Student: The target is a cupin domain from Streptomyces, and the site is a patch of its beta strands. The binder is a nanobody, numbered sequentially along its chain rather than by an antibody scheme.

Target sequence: MRNTVRAAAVGAALVALSRDYTLREITIPPGQATGWHYHDGYLYAYVKQGTLSHFDATCASDGVYKKGSFLTEPPGADHVHVGENRGTTDLVLDVLYVLPHGAPFSQDAPDLGCELP

Starting nanobody: QLQLVESGGGLVQAGGSLRLSCTASGSANWMGWFRQGPGKEREFVAVIVLSSGYTYYVDSVKGRFTISRDNAKNTLYLQMNSLKSEDTAVYYCAAFVELPDRNKMYWGKGTRVTVSS

How should I read the outcomes?

Tutor: The structures are predictions, and every statement about binding is inferred from them, with nothing measured. Each round mutates the best design so far and is compared with it.

Student: What does V49H do to the starting nanobody?

Tutor: The start has no reliable placement on the target, so its residues, V49 included, have no contacts to describe. With histidine, the modelled interface deteriorates. The placement stays uncertain, leaving the cause unexplained.

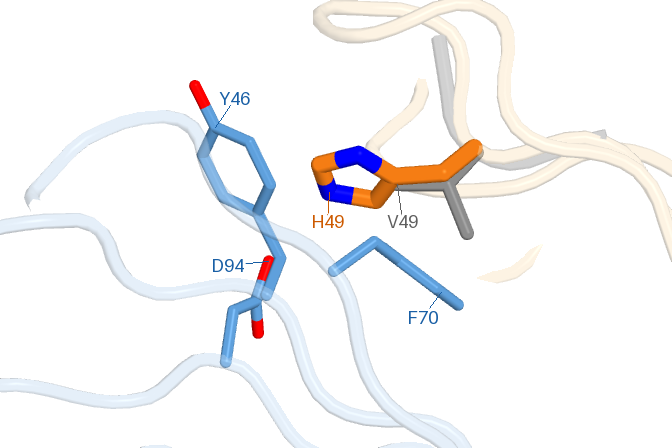
V49H in superposed binders beside target Y46, F70 and D94, with the old side chain gray, the new one orange and target residues blue. Each close-up shows one of several predicted models, with close polar atoms joined by dashes; the text counts only contacts that most of the models share.

Student: What about T55A+E98Y+N103R?

Tutor: None of the three original residues has a known partner. The modelled interface deteriorates here too, and without a trustworthy pose the loss cannot be traced to any one mutation.

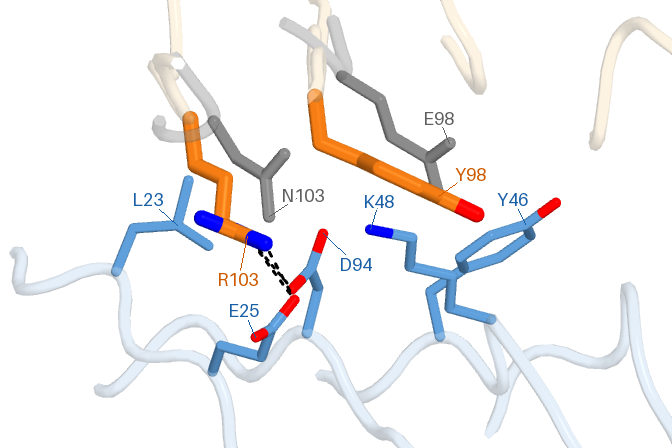
N103R and E98Y, with target L23, E25, Y46, K48 and D94.

Student: How does Y54P+Y56Q+F96G fare?

Tutor: It replaces three aromatic residues whose contacts are undefined, and the modelled interface deteriorates. Proline restricts a backbone and glycine loosens it, so the binder's local shape may suffer, though there is no settled pose to confirm that.

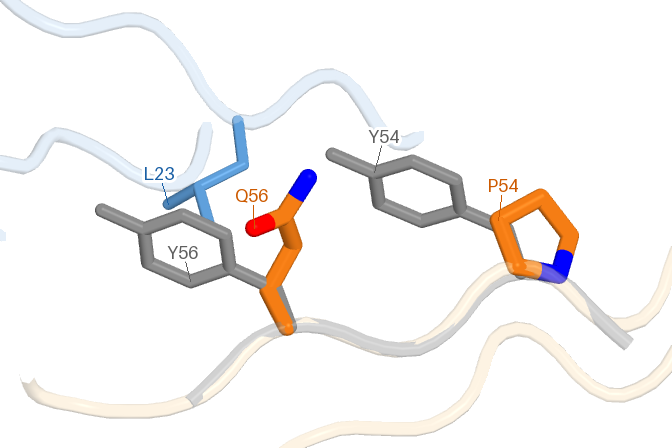
Y56Q and Y54P in superposed binders, with target L23.

Student: And Y56W+F96E+E98R?

Tutor: Again the old residues cannot be assigned contacts, and the result is a deterioration of the modelled interface. Two charges change and one ring grows, but the docking is too uncertain to say which matters.

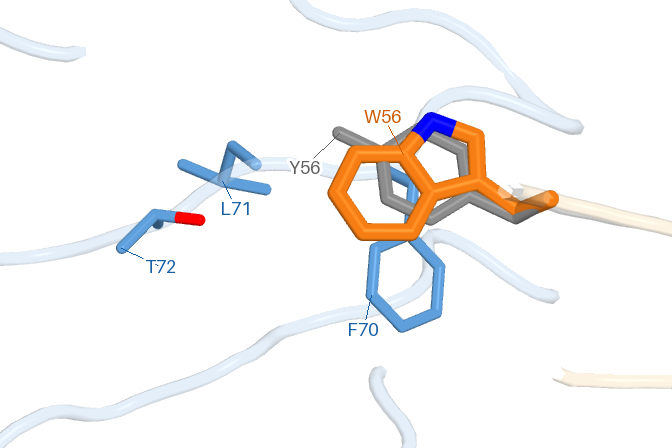
Y56W in superposed binders, with target F70, L71 and T72.

Student: What happens with F96V alone?

Tutor: Binder F96 has no established partner in the start. The modelled interface is essentially unchanged, and the mutation is not kept. Since neither version docks convincingly, this says little about the ring's value in a seated binder.

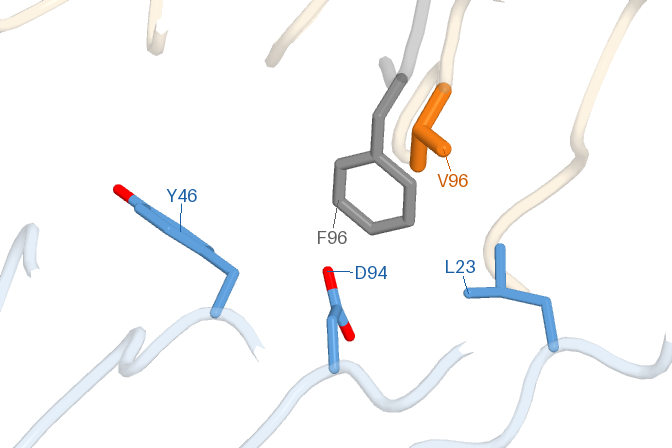
F96V, with target L23, Y46 and D94.

Student: What comes of W30S+Y54K+N103D?

Tutor: What these residues touch in the start is unknown. The modelled interface deteriorates. Losing two aromatic side chains could remove useful packing surface, but no dependable contacts support that guess.

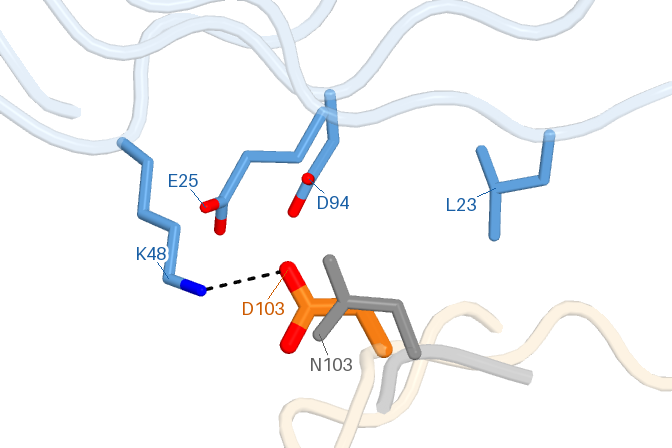
N103D, with target L23, E25, K48 and D94.

Student: How about N29P+V47W+Y54F?

Tutor: These also begin without defined contacts. Once more the modelled interface deteriorates, with no clear pose to explain why, so the start remains the best design so far.

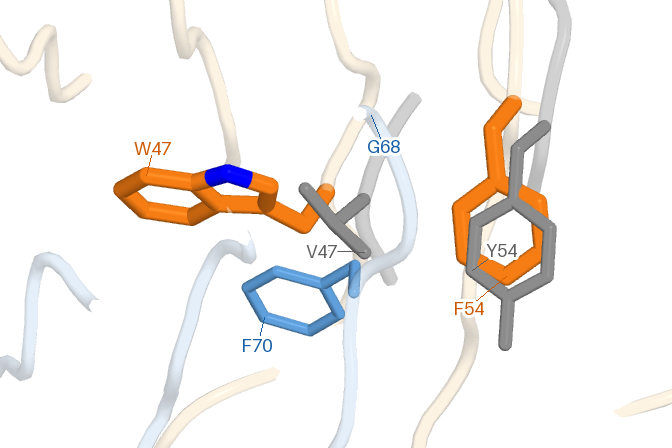
Y54F and V47W, with target G68 and F70.

Student: What does E98L do?

Tutor: Binder E98 sits in CDR3, the third binding loop, with no assignable partner. The modelled interface improves, and E98L is carried forward. The nanobody now has a credible pose, with its L98 against target L23 and E25. Leucine probably suits the nonpolar surface of target L23, whereas glutamate may be repelled by target E25.

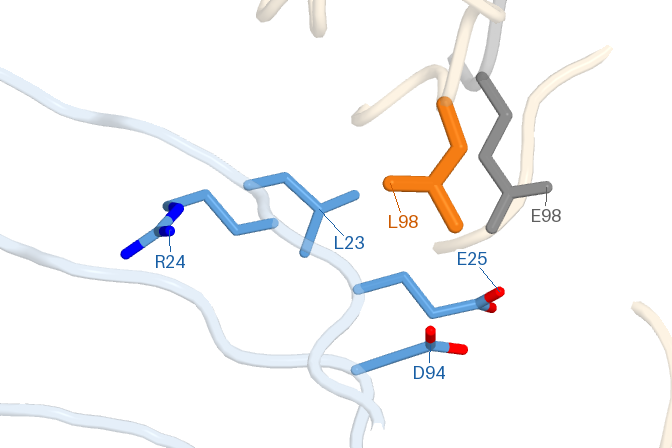
E98L in superposed binders, with target L23, R24, E25 and D94.

Student: What follows from V49I+S52A+Y54F?

Tutor: These lie in and around CDR2. Binder V49 rests on target Y46, and binder S52 hydrogen-bonds to that tyrosine. Binder Y54 lies against target Y46, G68, S69 and F70, with a hydrogen bond to the F70 backbone.

The modelled interface improves greatly, and all three mutations are kept. Binder I49 and F54 each contact target Y46 and F70, while binder A52 only grazes Y46. Elsewhere, binder F96 gains contact with target Y21. Better nonpolar packing may outweigh the two lost hydrogen bonds, but no single mutation can take the credit.

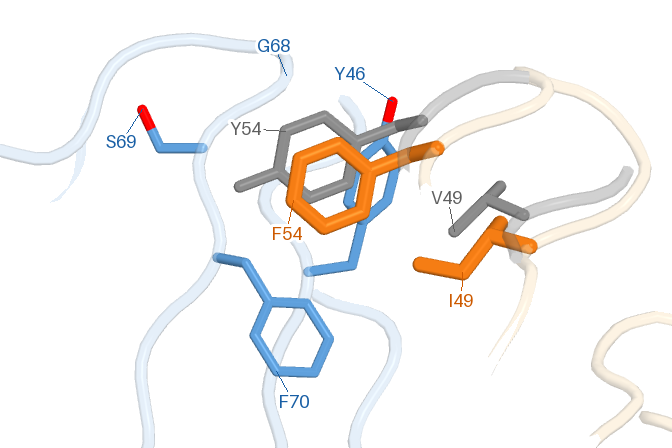
Y54F and V49I, with target Y46, G68, S69 and F70.

Student: Where does A52K+L98V+N103S lead?

Tutor: Binder A52 brushes target Y46, binder L98 lies along target L23, R24 and E25, and binder N103 meets target T22. The modelled interface deteriorates sharply, and the pose becomes uncertain. Lysine might crowd target Y46, or the shorter valine and serine might fall short of their partners; this round cannot separate those possibilities.

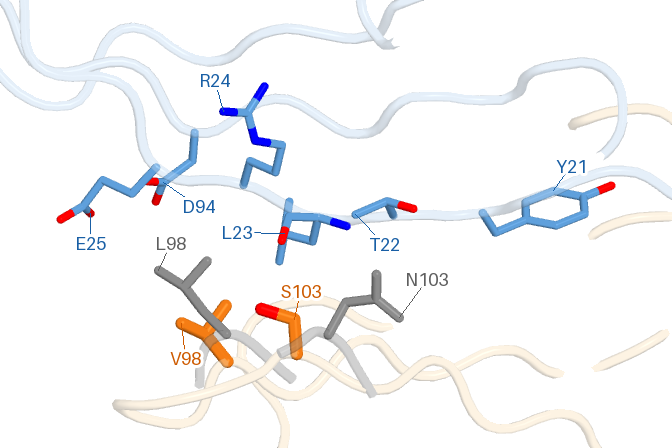
L98V and N103S in superposed binders, with target Y21 through E25 and D94.

Student: And L98R by itself?

Tutor: It replaces the same leucine on target L23, R24 and E25, and a large deterioration of the modelled interface follows. Binder R98 still reaches target R24 and E25 but loses L23, and binder W30 loses target Y46. Leucine thus outranks both glutamate and arginine in single substitutions, suggesting that hydrophobic contact with target L23 matters more than matching the charge of target E25.

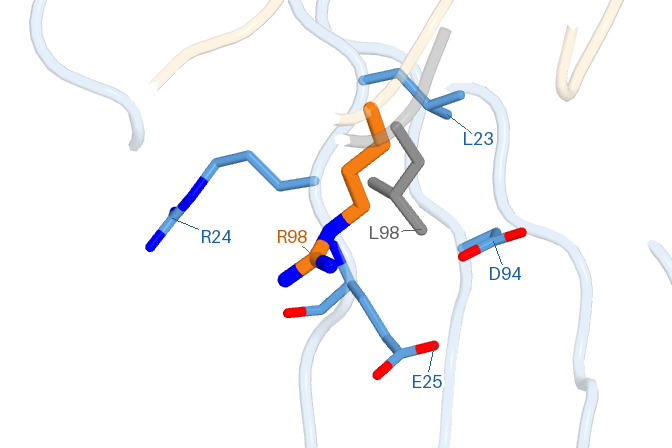
L98R, with target L23, R24, E25 and D94.

Student: What is the result of V47A+F54E+F96L?

Tutor: Binder V47 touches target F70, binder F54 touches target Y46 and F70, and binder F96 sits against target Y21, L23 and L96. The modelled interface deteriorates severely, leaving no reliable placement. Shrinking two nonpolar side chains while putting a charge beside aromatic rings plausibly undermines packing across the site.

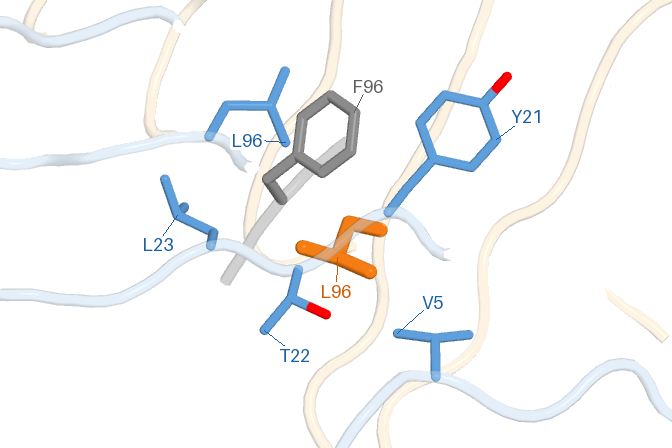
Binder F96L, with target V5, Y21, T22, L23 and L96.

Student: How does F54P+F96Q+L98V turn out?

Tutor: Binder F54 and F96 cover those same two patches, and binder L98 spans target L23 to E25. Here too the modelled interface deteriorates greatly, and no convincing pose remains. The likely cost is the combined loss of two rings and leucine's reach, perhaps with backbone strain from proline.

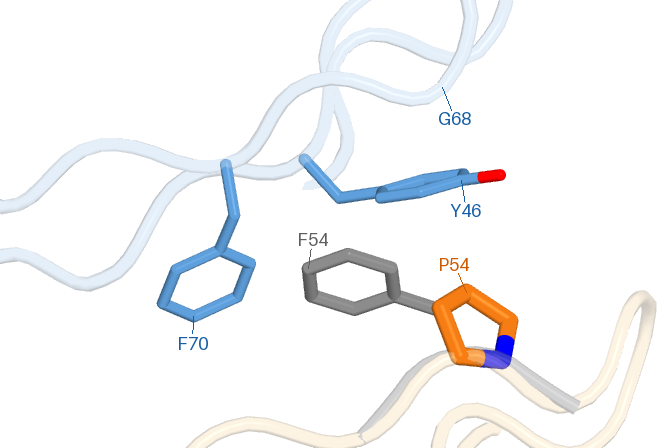
F54P in superposed binders, with target Y46, G68 and F70.

Student: What about W30Y+F54Y+P100Y?

Tutor: Binder W30, in CDR1, reaches across target L23, Y44, Y46, F70, D94 and L96. Binder F54 contacts target Y46 and F70, while binder P100 has no consistent partner. The modelled interface deteriorates steeply, and the new contacts cannot be trusted. Tyrosine may be too small to replace that central tryptophan, or losing proline may loosen CDR3, but neither change is isolated.

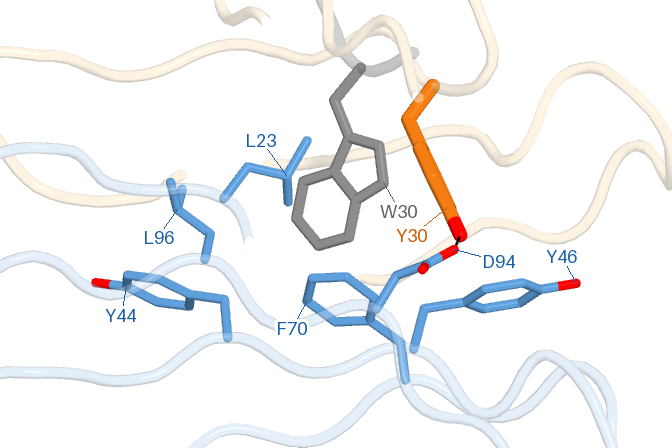
W30Y, with target L23, Y44, Y46, F70, D94 and L96.

Student: What happens with I49V+F54Y+M105Q?

Tutor: Binder I49 and F54 both lie on target Y46 and F70, and binder M105 lies on target Y21. The modelled interface improves, making this the best design so far. Binder V49 keeps only target Y46, while binder Y54 keeps both rings. Binder Q105 stays against target Y21 and adds a hydrogen bond to its backbone.

Glutamine's amide can pair with an exposed backbone group far better than methionine can, which is a plausible reason for the gain. The other two mutations restore starting residues, so isoleucine and phenylalanine appear dispensable at those positions.

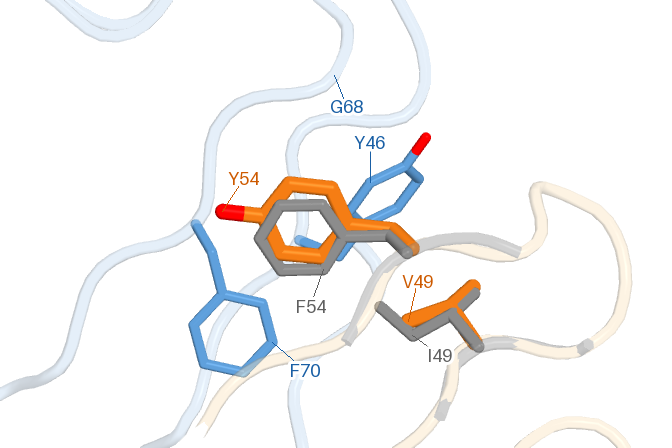
F54Y and I49V, with target Y46, G68 and F70.

Student: How does V49S+Y54W+L98H compare?

Tutor: Binder V49 contacts target Y46, binder Y54 contacts target Y46 and F70, and binder L98 contacts target L23, R24 and E25. The modelled interface deteriorates by a wide margin, and the docking becomes unreliable. Serine and histidine bring polarity to nonpolar contacts, and tryptophan may be too bulky; any of these could contribute.

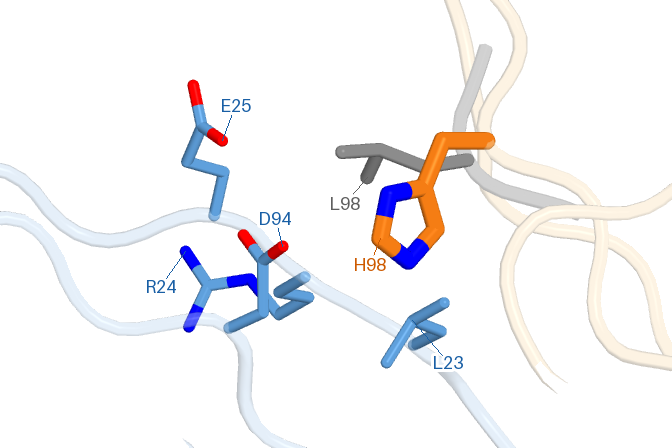
L98H in superposed binders, with target L23, R24, E25 and D94.

Student: And N103P?

Tutor: Binder N103 rests against target T22. The modelled interface stays about level, so asparagine is retained. Proline touches the same threonine, suggesting that this contact does not need an amide.

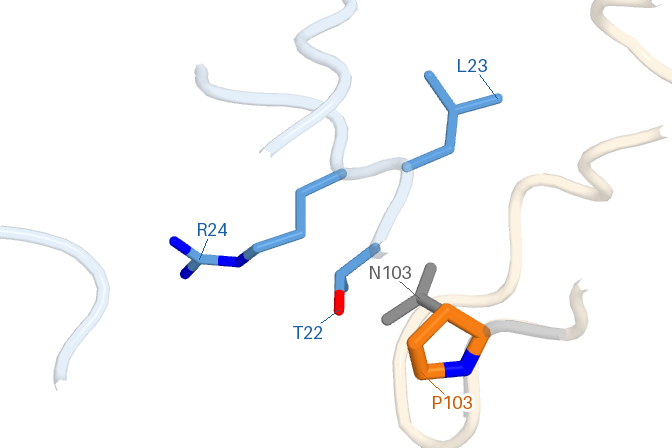
N103P, with target T22, L23 and R24.

Student: Which design ranks highest overall?

Tutor: The one that differs from the start by S52A+E98L+M105Q. Its modelled interface is greatly improved over the start and is predicted with confidence.

Its sequence is: QLQLVESGGGLVQAGGSLRLSCTASGSANWMGWFRQGPGKEREFVAVIVLSAGYTYYVDSVKGRFTISRDNAKNTLYLQMNSLKSEDTAVYYCAAFVLLPDRNKQYWGKGTRVTVSS

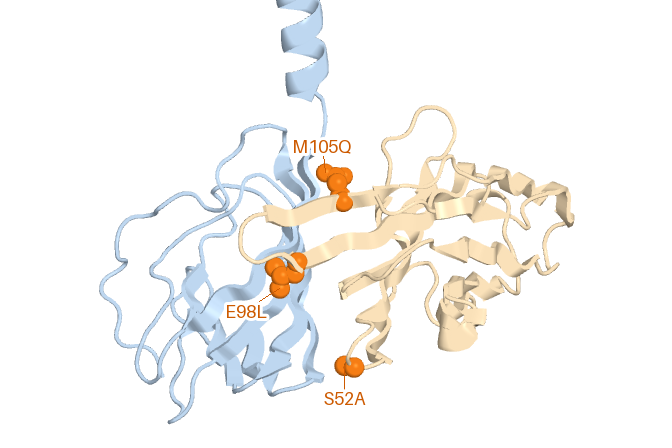
The whole final complex, with the target pale blue, the binder pale orange and side chains that differ from the start as orange spheres.

Student: So what does this target want from a binder?

Tutor: The predictions favor broad aromatic and aliphatic coverage of its strands. Binder W30 spans the middle of the site, binder F96 covers target Y21, L23 and L96, and binder L98 lies along target L23 to E25. That leucine has the clearest support, because single mutations test it directly.

Around target Y46 and F70, they favor compact nonpolar residues at binder 47, 49 and 52: valine, then valine or isoleucine, then alanine. Binder 54 suits tyrosine or phenylalanine, and binder Y56 extends the coverage to target T72. Target Y21 is met by binder F34, W107 and Q105, the last adding a backbone hydrogen bond. Binder F44 rests on target Y44, and binder E41 forms a salt bridge with target R19, though no round tests either. Binder 103 accepts asparagine or proline.

The predictions disfavor glutamate or arginine at binder 98. With less certainty, because those mutations come in groups, they also argue against shrinking binder W30 or F96 in a seated design, and against proline, tryptophan or a charge at binder 54.